Target, Venom serine protease 34-like from Obtectomera (possibly a single domain of it): MIFKTLCFLLAVNYGVMQDRNCDFFQNVEPNQIYSVYSPGYPRNYTPGVQCRWYGVCPNGYHCRLDCPDINLPRSNMCSMDRLLISRTGDPQLSSAEYYCGRGTLSVTSVAQRLSIGLSTSSNSTGGRFACELRAQQ

Starting binder, a nanobody of 116 residues: QVQLQESGGGLVQAGGSLRLSCAASGNTSSISSVGWYRQAPGKEREFVAGILGSLTVYADSVKGRFTISRDNAKNTVYLQMNSLKPEDTAVYYCAARLRGEFNLYWGQGTQVTVSS

Backbone model:
């Protein structure tokens, strides 16, 4: 059986490329996998883009994020570009963990909400990332 | 830049209500989200409620008791707090994010004290 395992979140497809509409909200259905991709993936995003993804998983579930491809430019203290993750689901990402450089990550939210951000400097060289979001009991 | 000013805090007995206001000035047309946070002494600041575009979000601890709303004409966001409990005692902060900026702008905070 083939699921829709490679659908983008129903957030912004083309409009995400404008960067001003790169705010996504998703009620995560059980048994559905949602793509969380940097704008233009697999091409590098345009430097200066700012994006947010806010996921709400079903009551009694956690949100799980798996990111097999992270390639952001390295910088001192990740001062240029950041992939941000709030496992408590703070929708403004005020105390999120952040990452840059190359690698992978996997996180599980504390409760039913997960917030993800991409903050980039207009002076960076750009980068990319790809993650999958799902509900996990 | 944007400036935020909270008001409406005070002392109230358990079971009572308060309404907080967050008035914004400056570059208010660029605000993309506004939220309320609170910090009790010795604890980390925590998210309470927020407006992201048309979406409203609540922390589980306040859902059903608190209501966030917005008056765009006054550039003001409100937090209606009902059925207050002593554990709601904290300094409440308003925070806003502008489009194209990642750092939040914070108000000065307003004290809410709920006595038993």

The site combined target strands bearing Phe25, Gln50, Arg52, Tyr54, Leu84 and Ser119 with a loop running from Asp90 to Ser94. The binder met it with its three CDR loops and several framework residues. All structures and binding effects here were computed, and none was measured.

Numbering is sequential along each chain and follows no antibody scheme. Residues belong to the binder unless labelled as the target's.

## Trial 1: positions 95 and 97

Ala95→Pro/Arg97→Lys altered CDR3, where the Ala95 backbone hydrogen-bonded to target Gln92 and Arg97 lay against the like-charged target Arg52. Predicted affinity fell far below that of the starting design, and no reliable binding arrangement emerged. Proline lacks an amide hydrogen and lysine keeps the positive charge, but their effects could not be separated.

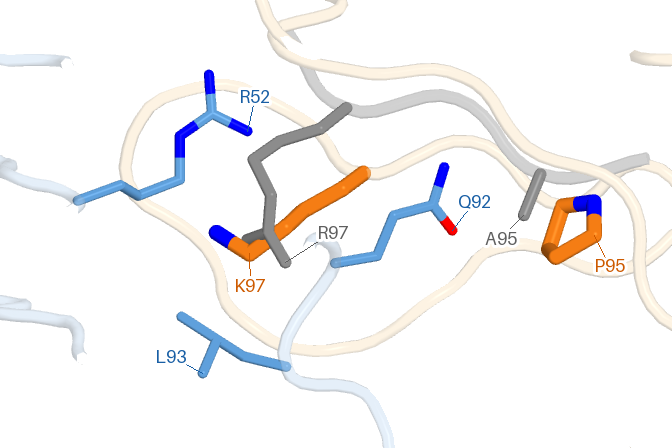
Ala95→Pro/Arg97→Lys near target Arg52, Gln92 and Leu93, with old side chains gray, new ones orange and target residues blue. In every panel, a dashed line is a polar contact in that particular model; the text counts only contacts that most of the models share.

## Trial 2: positions 58 and 97

Tyr58→Val/Arg97→Gln replaced a CDR2 tyrosine that grazed target Arg113 and the arginine beside target Arg52. The pair was expected to help and became the best design so far. Gln97 hydrogen-bonded to target Arg52 and the backbone of target Gln92, while Val58 made no lasting contact. Trading charge repulsion for hydrogen bonds was a plausible explanation, though neither replacement was tested alone.

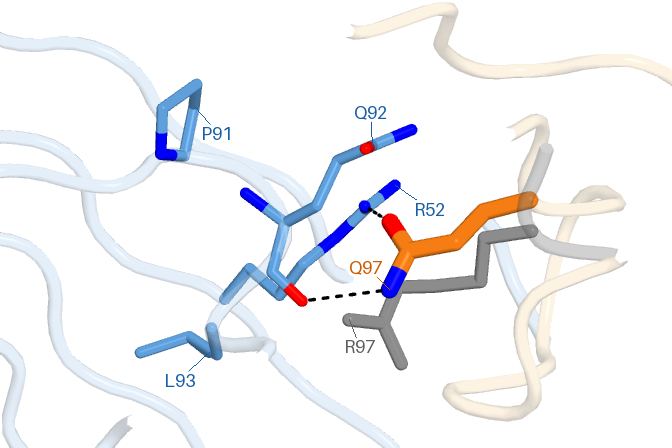
Arg97→Gln beside target Arg52, Pro91, Gln92 and Leu93.

## Trial 3: positions 35 and 102

In Gly35→Ala/Phe102→Asn, the CDR1 glycine had only brushed target Gln92, whereas the CDR3 phenylalanine covered a patch including target Arg52, Leu84, Leu93 and Ser119. Predicted affinity was far lower, with no dependable placement of the binder. Asparagine may have suited those leucines poorly, or the added methyl at 35 may have crowded the interface.

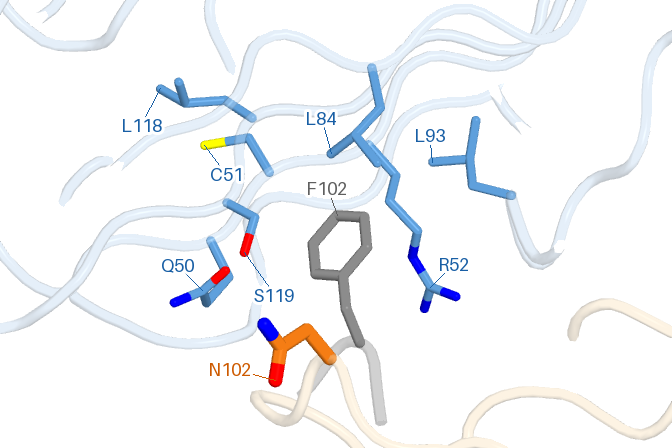
Phe102→Asn overlaid on the earlier design's pose, near target Arg52, Leu84, Leu93 and Ser119.

## Trial 4: position 52

Leu52→Ser shortened a CDR2 side chain that lightly touched target Arg52 and Pro91. This alone was expected to hurt badly, and the binder's position became uncertain. Such faint contacts did not explain the loss; leucine may have supported CDR2 or shielded the neighbouring interface from water.

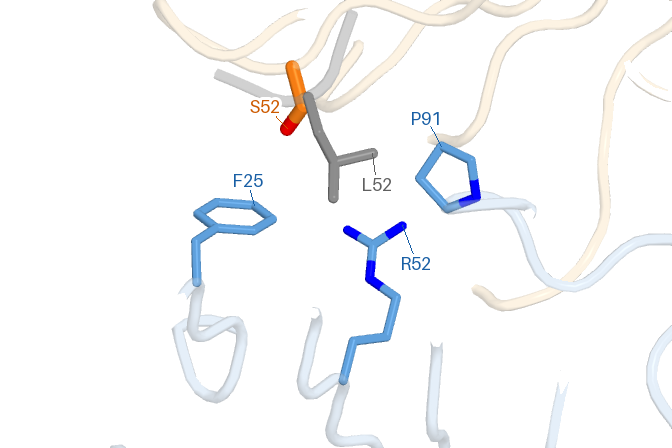
Leu52→Ser overlaid on the earlier design's pose, with target Phe25, Arg52 and Pro91.

## Trial 5: position 34

Val34→Leu lengthened a CDR1 residue in marginal contact with target Gln92. The variant had lower predicted affinity than the best design so far. Leucine touched the same residue just as faintly, leaving the contacts uninformative. Valine's preference for extended backbone may have mattered.

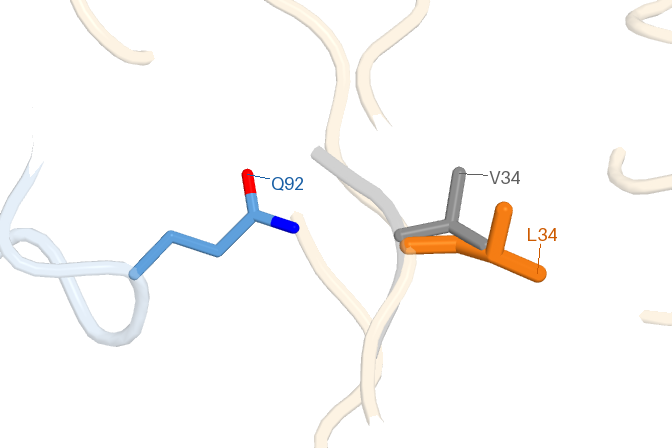
Val34→Leu near target Gln92.

## Trial 6: positions 32 and 52

Ser32→Tyr/Leu52→Glu replaced a CDR1 serine hydrogen-bonded to target Arg52 and the leucine skimming target Arg52 and Pro91. Together they were expected to hurt severely, and no credible complex was obtained. Glutamate's possible attraction to the arginine did not rescue the pair. The result fitted a preference for nonpolar bulk at 52, although tyrosine could also have disrupted the bond at 32.

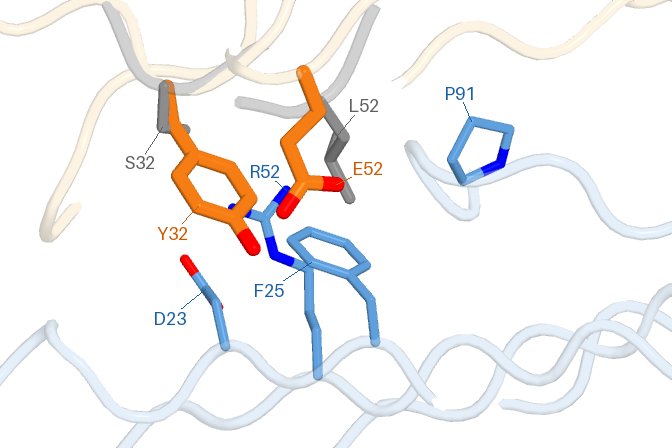
Ser32→Tyr/Leu52→Glu overlaid on the earlier design's pose, near target Asp23, Phe25, Arg52 and Pro91.

## Trial 7: positions 33 and 100

Ser33→Asn/Gly100→Glu enlarged two small residues. Ser33 in CDR1 hydrogen-bonded to target Gln92 through both backbone and side chain, and Gly100 in CDR3 just reached target Gln50. Predicted affinity dropped steeply, and the binder found no clear orientation. Asparagine may have been too large, or CDR3 may have needed glycine's flexibility.

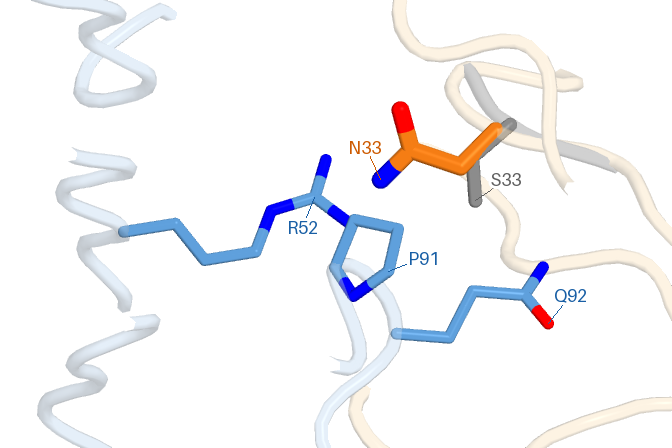
Ser33→Asn overlaid on the earlier design's pose, beside target Arg52, Pro91 and Gln92.

## Trial 8: positions 34 and 102

Val34→Pro/Phe102→Ile changed the valine at the edge of target Gln92 and the ring lying across target Arg52, Leu84, Leu93 and Ser119. The combination was expected to hurt greatly and gave no trustworthy pose. Isoleucine kept 102 hydrophobic, but its branching near the backbone may have fitted poorly. Proline could equally have distorted the strand leaving CDR1.

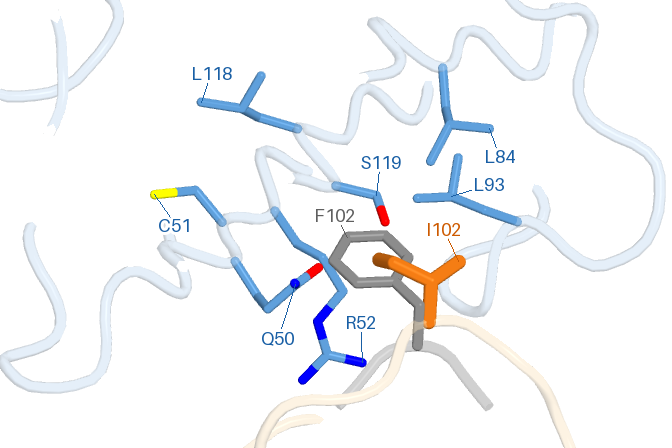
Phe102→Ile among target Gln50, Arg52, Leu84, Leu93 and Ser119.

## Trial 9: position 104

Leu104→Ile moved the branch point of a CDR3 side chain resting against target Gln92 and Ser94. Predicted affinity was far lower. Ile104 kept its contact with target Gln92 but lost target Ser94, and the hydrogen bonds from Ser33 and Tyr37 to target Gln92 disappeared. A new bond between Ser32 and target Asp23 did not compensate. The altered shape probably shifted the binder against the target loop.

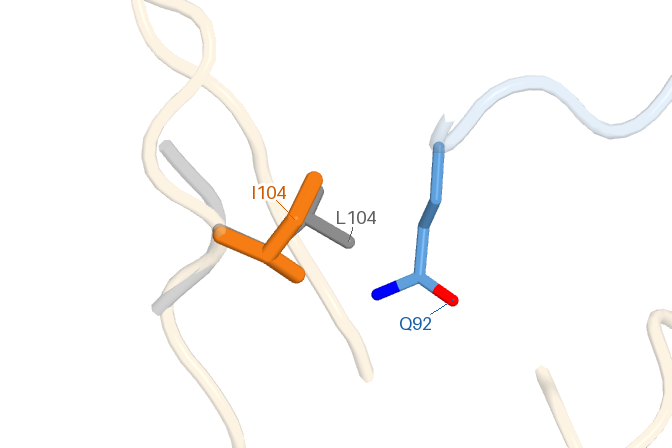
Leu104→Ile beside target Gln92, with the old binder overlaid on the new pose.

## Trial 10: position 33

Ser33→Thr added a methyl to the serine bonded to target Gln92. This was expected to hurt, though less than the preceding replacement. Thr33 retained the hydrogen bonds and reached target Phe25, but Phe47 lost contact with target Asp90, and Val57 with target Pro91. The extra bulk may have nudged the binder away from that part of the loop.

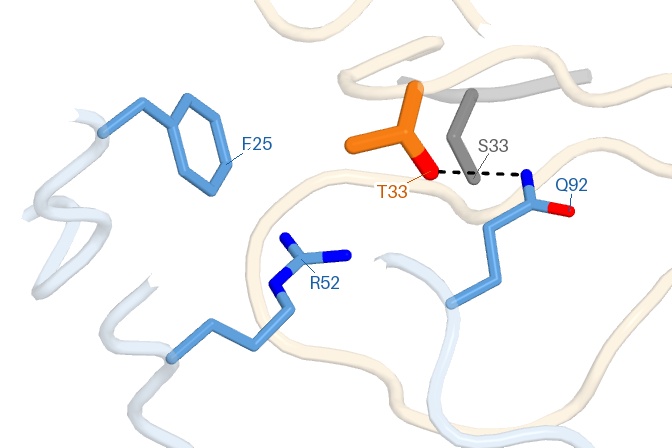
Ser33→Thr with target Phe25, Arg52 and Gln92.

## Trial 11: position 35

Gly35→Leu placed a large side chain where glycine had scarcely met target Gln92. Predicted affinity came out much lower, without a convincing bound structure. Taken with the alanine variant in trial 3, this suggested that the target loop needed the space glycine left open.

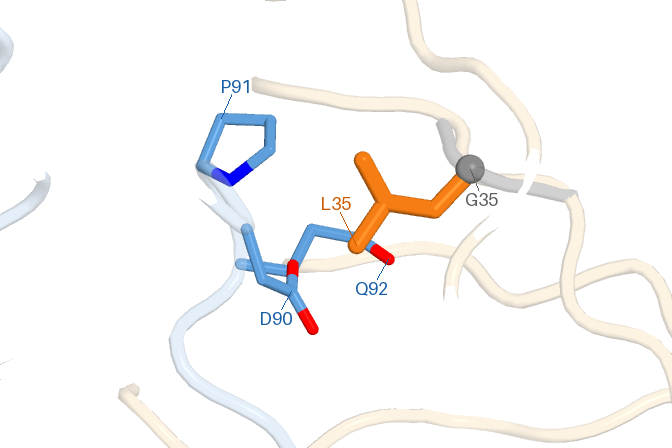
Gly35→Leu overlaid on the earlier design's pose, near target Asp90, Pro91 and Gln92.

## Trial 12: positions 57 and 102

Val57→Ile/Phe102→Leu changed a CDR2 valine touching target Tyr54 and Pro91, along with the phenylalanine spanning the patch around target Leu84 and Ser119. Predicted affinity rose, making this the best design so far. Ile57 kept both partners, Leu102 held a smaller area at target Arg52 and Ser119, and Trp106 regained target Ser94. The aromatic ring was thus dispensable. Fuller packing at 57 or an easier fit at 102 could have explained the gain.

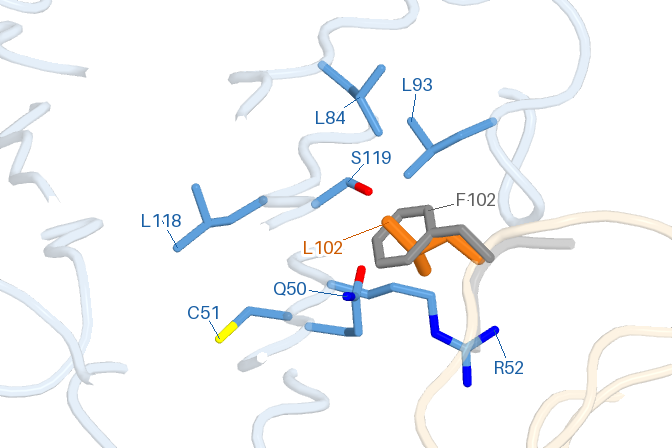
Phe102→Leu among target Gln50, Arg52, Leu84, Leu93 and Ser119.

## Trial 13: position 95

Ala95→Pro was tried alone, at the residue whose backbone bonded to target Gln92. It was expected to hurt heavily, and the complex could not be modelled with confidence. Proline probably broke that bond or bent the base of CDR3, which could also have accounted for trial 1 without implicating lysine.

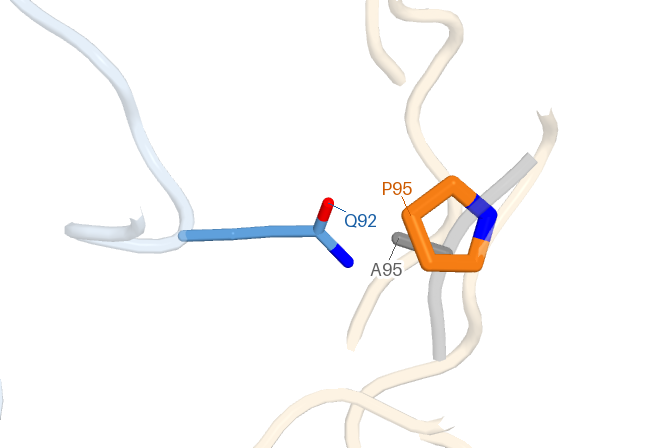
Ala95→Pro next to target Gln92.

## Trial 14: positions 55 and 102

Leu55→Ala/Leu102→His replaced a CDR2 leucine against target Phe25 and the CDR3 leucine against target Arg52 and Ser119. The pair gave lower predicted affinity. Ala55 still touched target Phe25, and His102 hydrogen-bonded to target Ser119, but Gln97 lost its hold on target Gln92. The new bond apparently did not offset that loss and the reduced nonpolar surface.

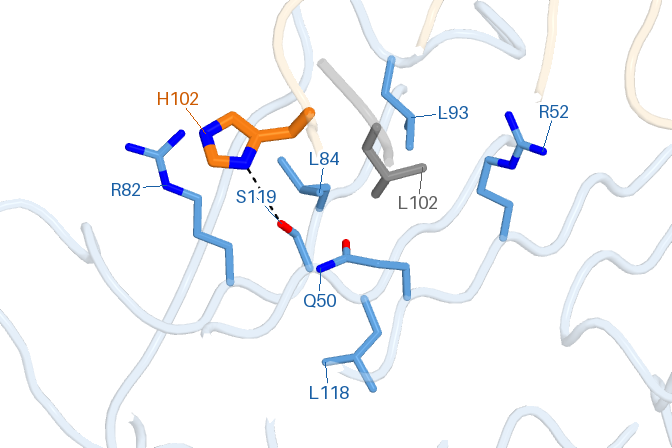
Leu102→His near target Gln50, Arg52, Leu84, Leu93 and Ser119.

## Trial 15: positions 55 and 96

Leu55→Ile/Ala96→Thr involved the leucine on target Phe25 and a CDR3 alanine that glanced off target Gln92. Predicted affinity was essentially unchanged, and neither replacement was kept. Both new residues preserved their predecessors' contacts, although Leu52 lost target Pro91. Either aliphatic isomer seemed able to cover the target's aromatic ring.

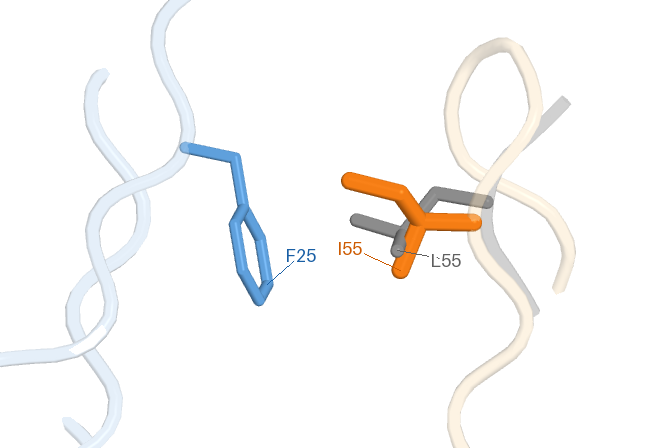
Leu55→Ile against target Phe25.

## Trial 16: position 101

Glu101→Arg reversed the charge of a CDR3 residue that hardly reached target Gln50. The replacement was expected to help and was carried into the best design so far. Arg101 hydrogen-bonded to the backbone of target Gly48 and lay along target Gln50. Leu102 gained a backbone hydrogen bond to target Gln50 while leaving target Arg52. Arginine's reach and hydrogen-bond donors probably secured this edge of the interface.

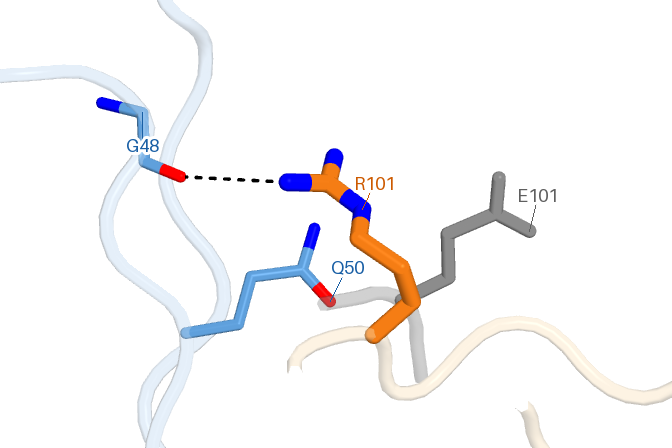
Glu101→Arg with target Gly48 and Gln50.

## Trial 17: positions 55 and 102

Leu55→Ser/Leu102→Glu made two leucines polar. One had covered target Phe25, and the other had contacted target Gln50, Leu93 and Ser119. Predicted affinity was far lower. Glu102 formed a salt bridge with target Arg82 and a hydrogen bond to target Ser119, but Ser55 almost lost target Phe25, and Arg101 no longer lay along target Gln50. Lost packing and the cost of stripping water from glutamate may have outweighed the new bonds.

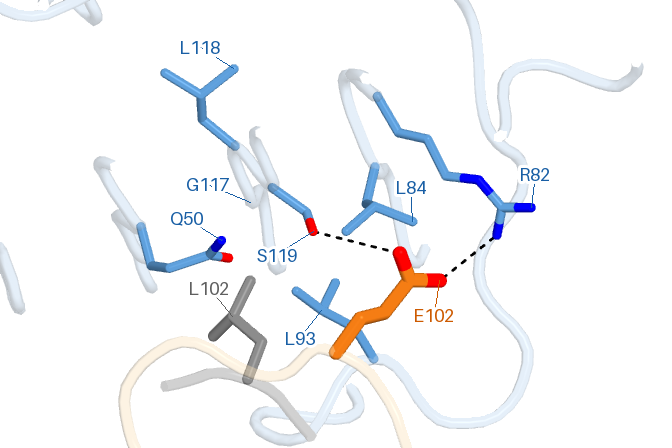
Leu102→Glu near target Gln50, Arg82, Leu84, Leu93 and Ser119.

## Trial 18: positions 29 and 58

Ser29→Asp/Val58→Tyr changed a CDR1 serine and restored the original CDR2 tyrosine, at positions with no persistent target contact. The pair was expected to make little difference and was not retained. Neither new side chain engaged the target. This pointed to Gln97 as the likelier source of the gain in trial 2.

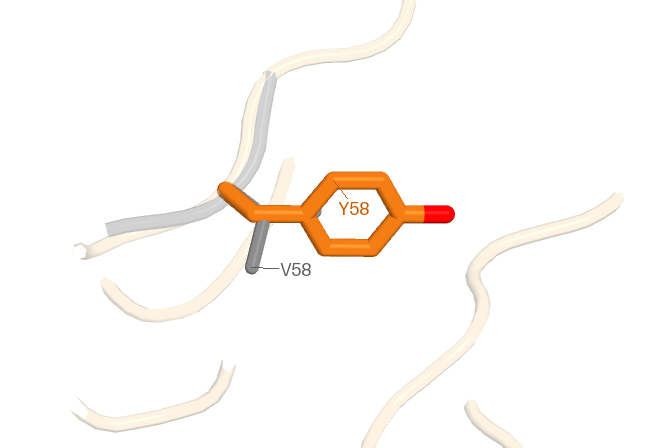
Val58→Tyr, with no target residue near enough to be drawn.

## The resulting design

The best design overall came from trial 16 and carried Val57→Ile/Tyr58→Val/Arg97→Gln/Glu101→Arg/Phe102→Leu. Its predicted affinity was far higher than the starting design's, with moderate confidence in the modelled interface.

Final sequence: QVQLQESGGGLVQAGGSLRLSCAASGNTSSISSVGWYRQAPGKEREFVAGILGSLTIVADSVKGRFTISRDNAKNTVYLQMNSLKPEDTAVYYCAAQLRGRLNLYWGQGTQVTVSS

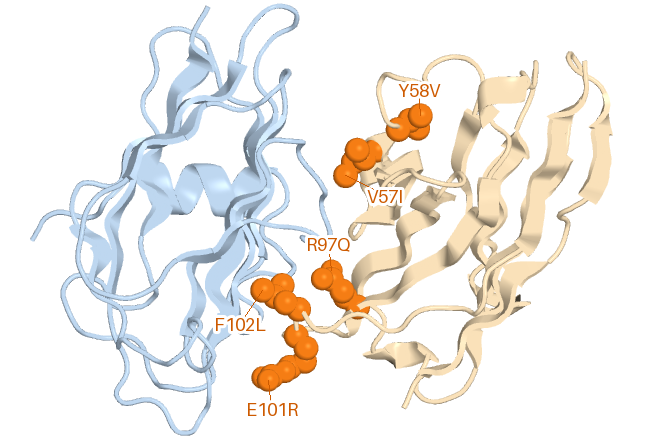
The whole final complex, with the target pale blue, the binder pale orange and side chains differing from the start as orange spheres.

## What the predictions favored

The predictions favored a close fit around target Gln92 and its loop. Ser33, Tyr37, Gln97 and the Ala95 backbone supplied hydrogen bonds, while Phe47, Leu104 and Trp106 lay against the loop. This region appeared to need a small serine at 33, valine at 34, glycine at 35 and leucine's particular shape at 104.

Facing target Arg52, a neutral hydrogen-bonding residue at 97 appeared preferable to a positive one. Arginine suited 101, where it reached target Gly48 and Gln50. Nonpolar side chains were favored at 52, at 55 against target Phe25, at 57 against target Tyr54 and Pro91, and at 102 against target Leu93 and Ser119, although the evidence for 55, 57, 97 and 102 came from paired replacements.

The predictions argued against proline at 95, added bulk at 33 to 35, isoleucine at 104, and giving up nonpolar side chains at 52, 55 or 102, even in exchange for a new hydrogen bond or salt bridge.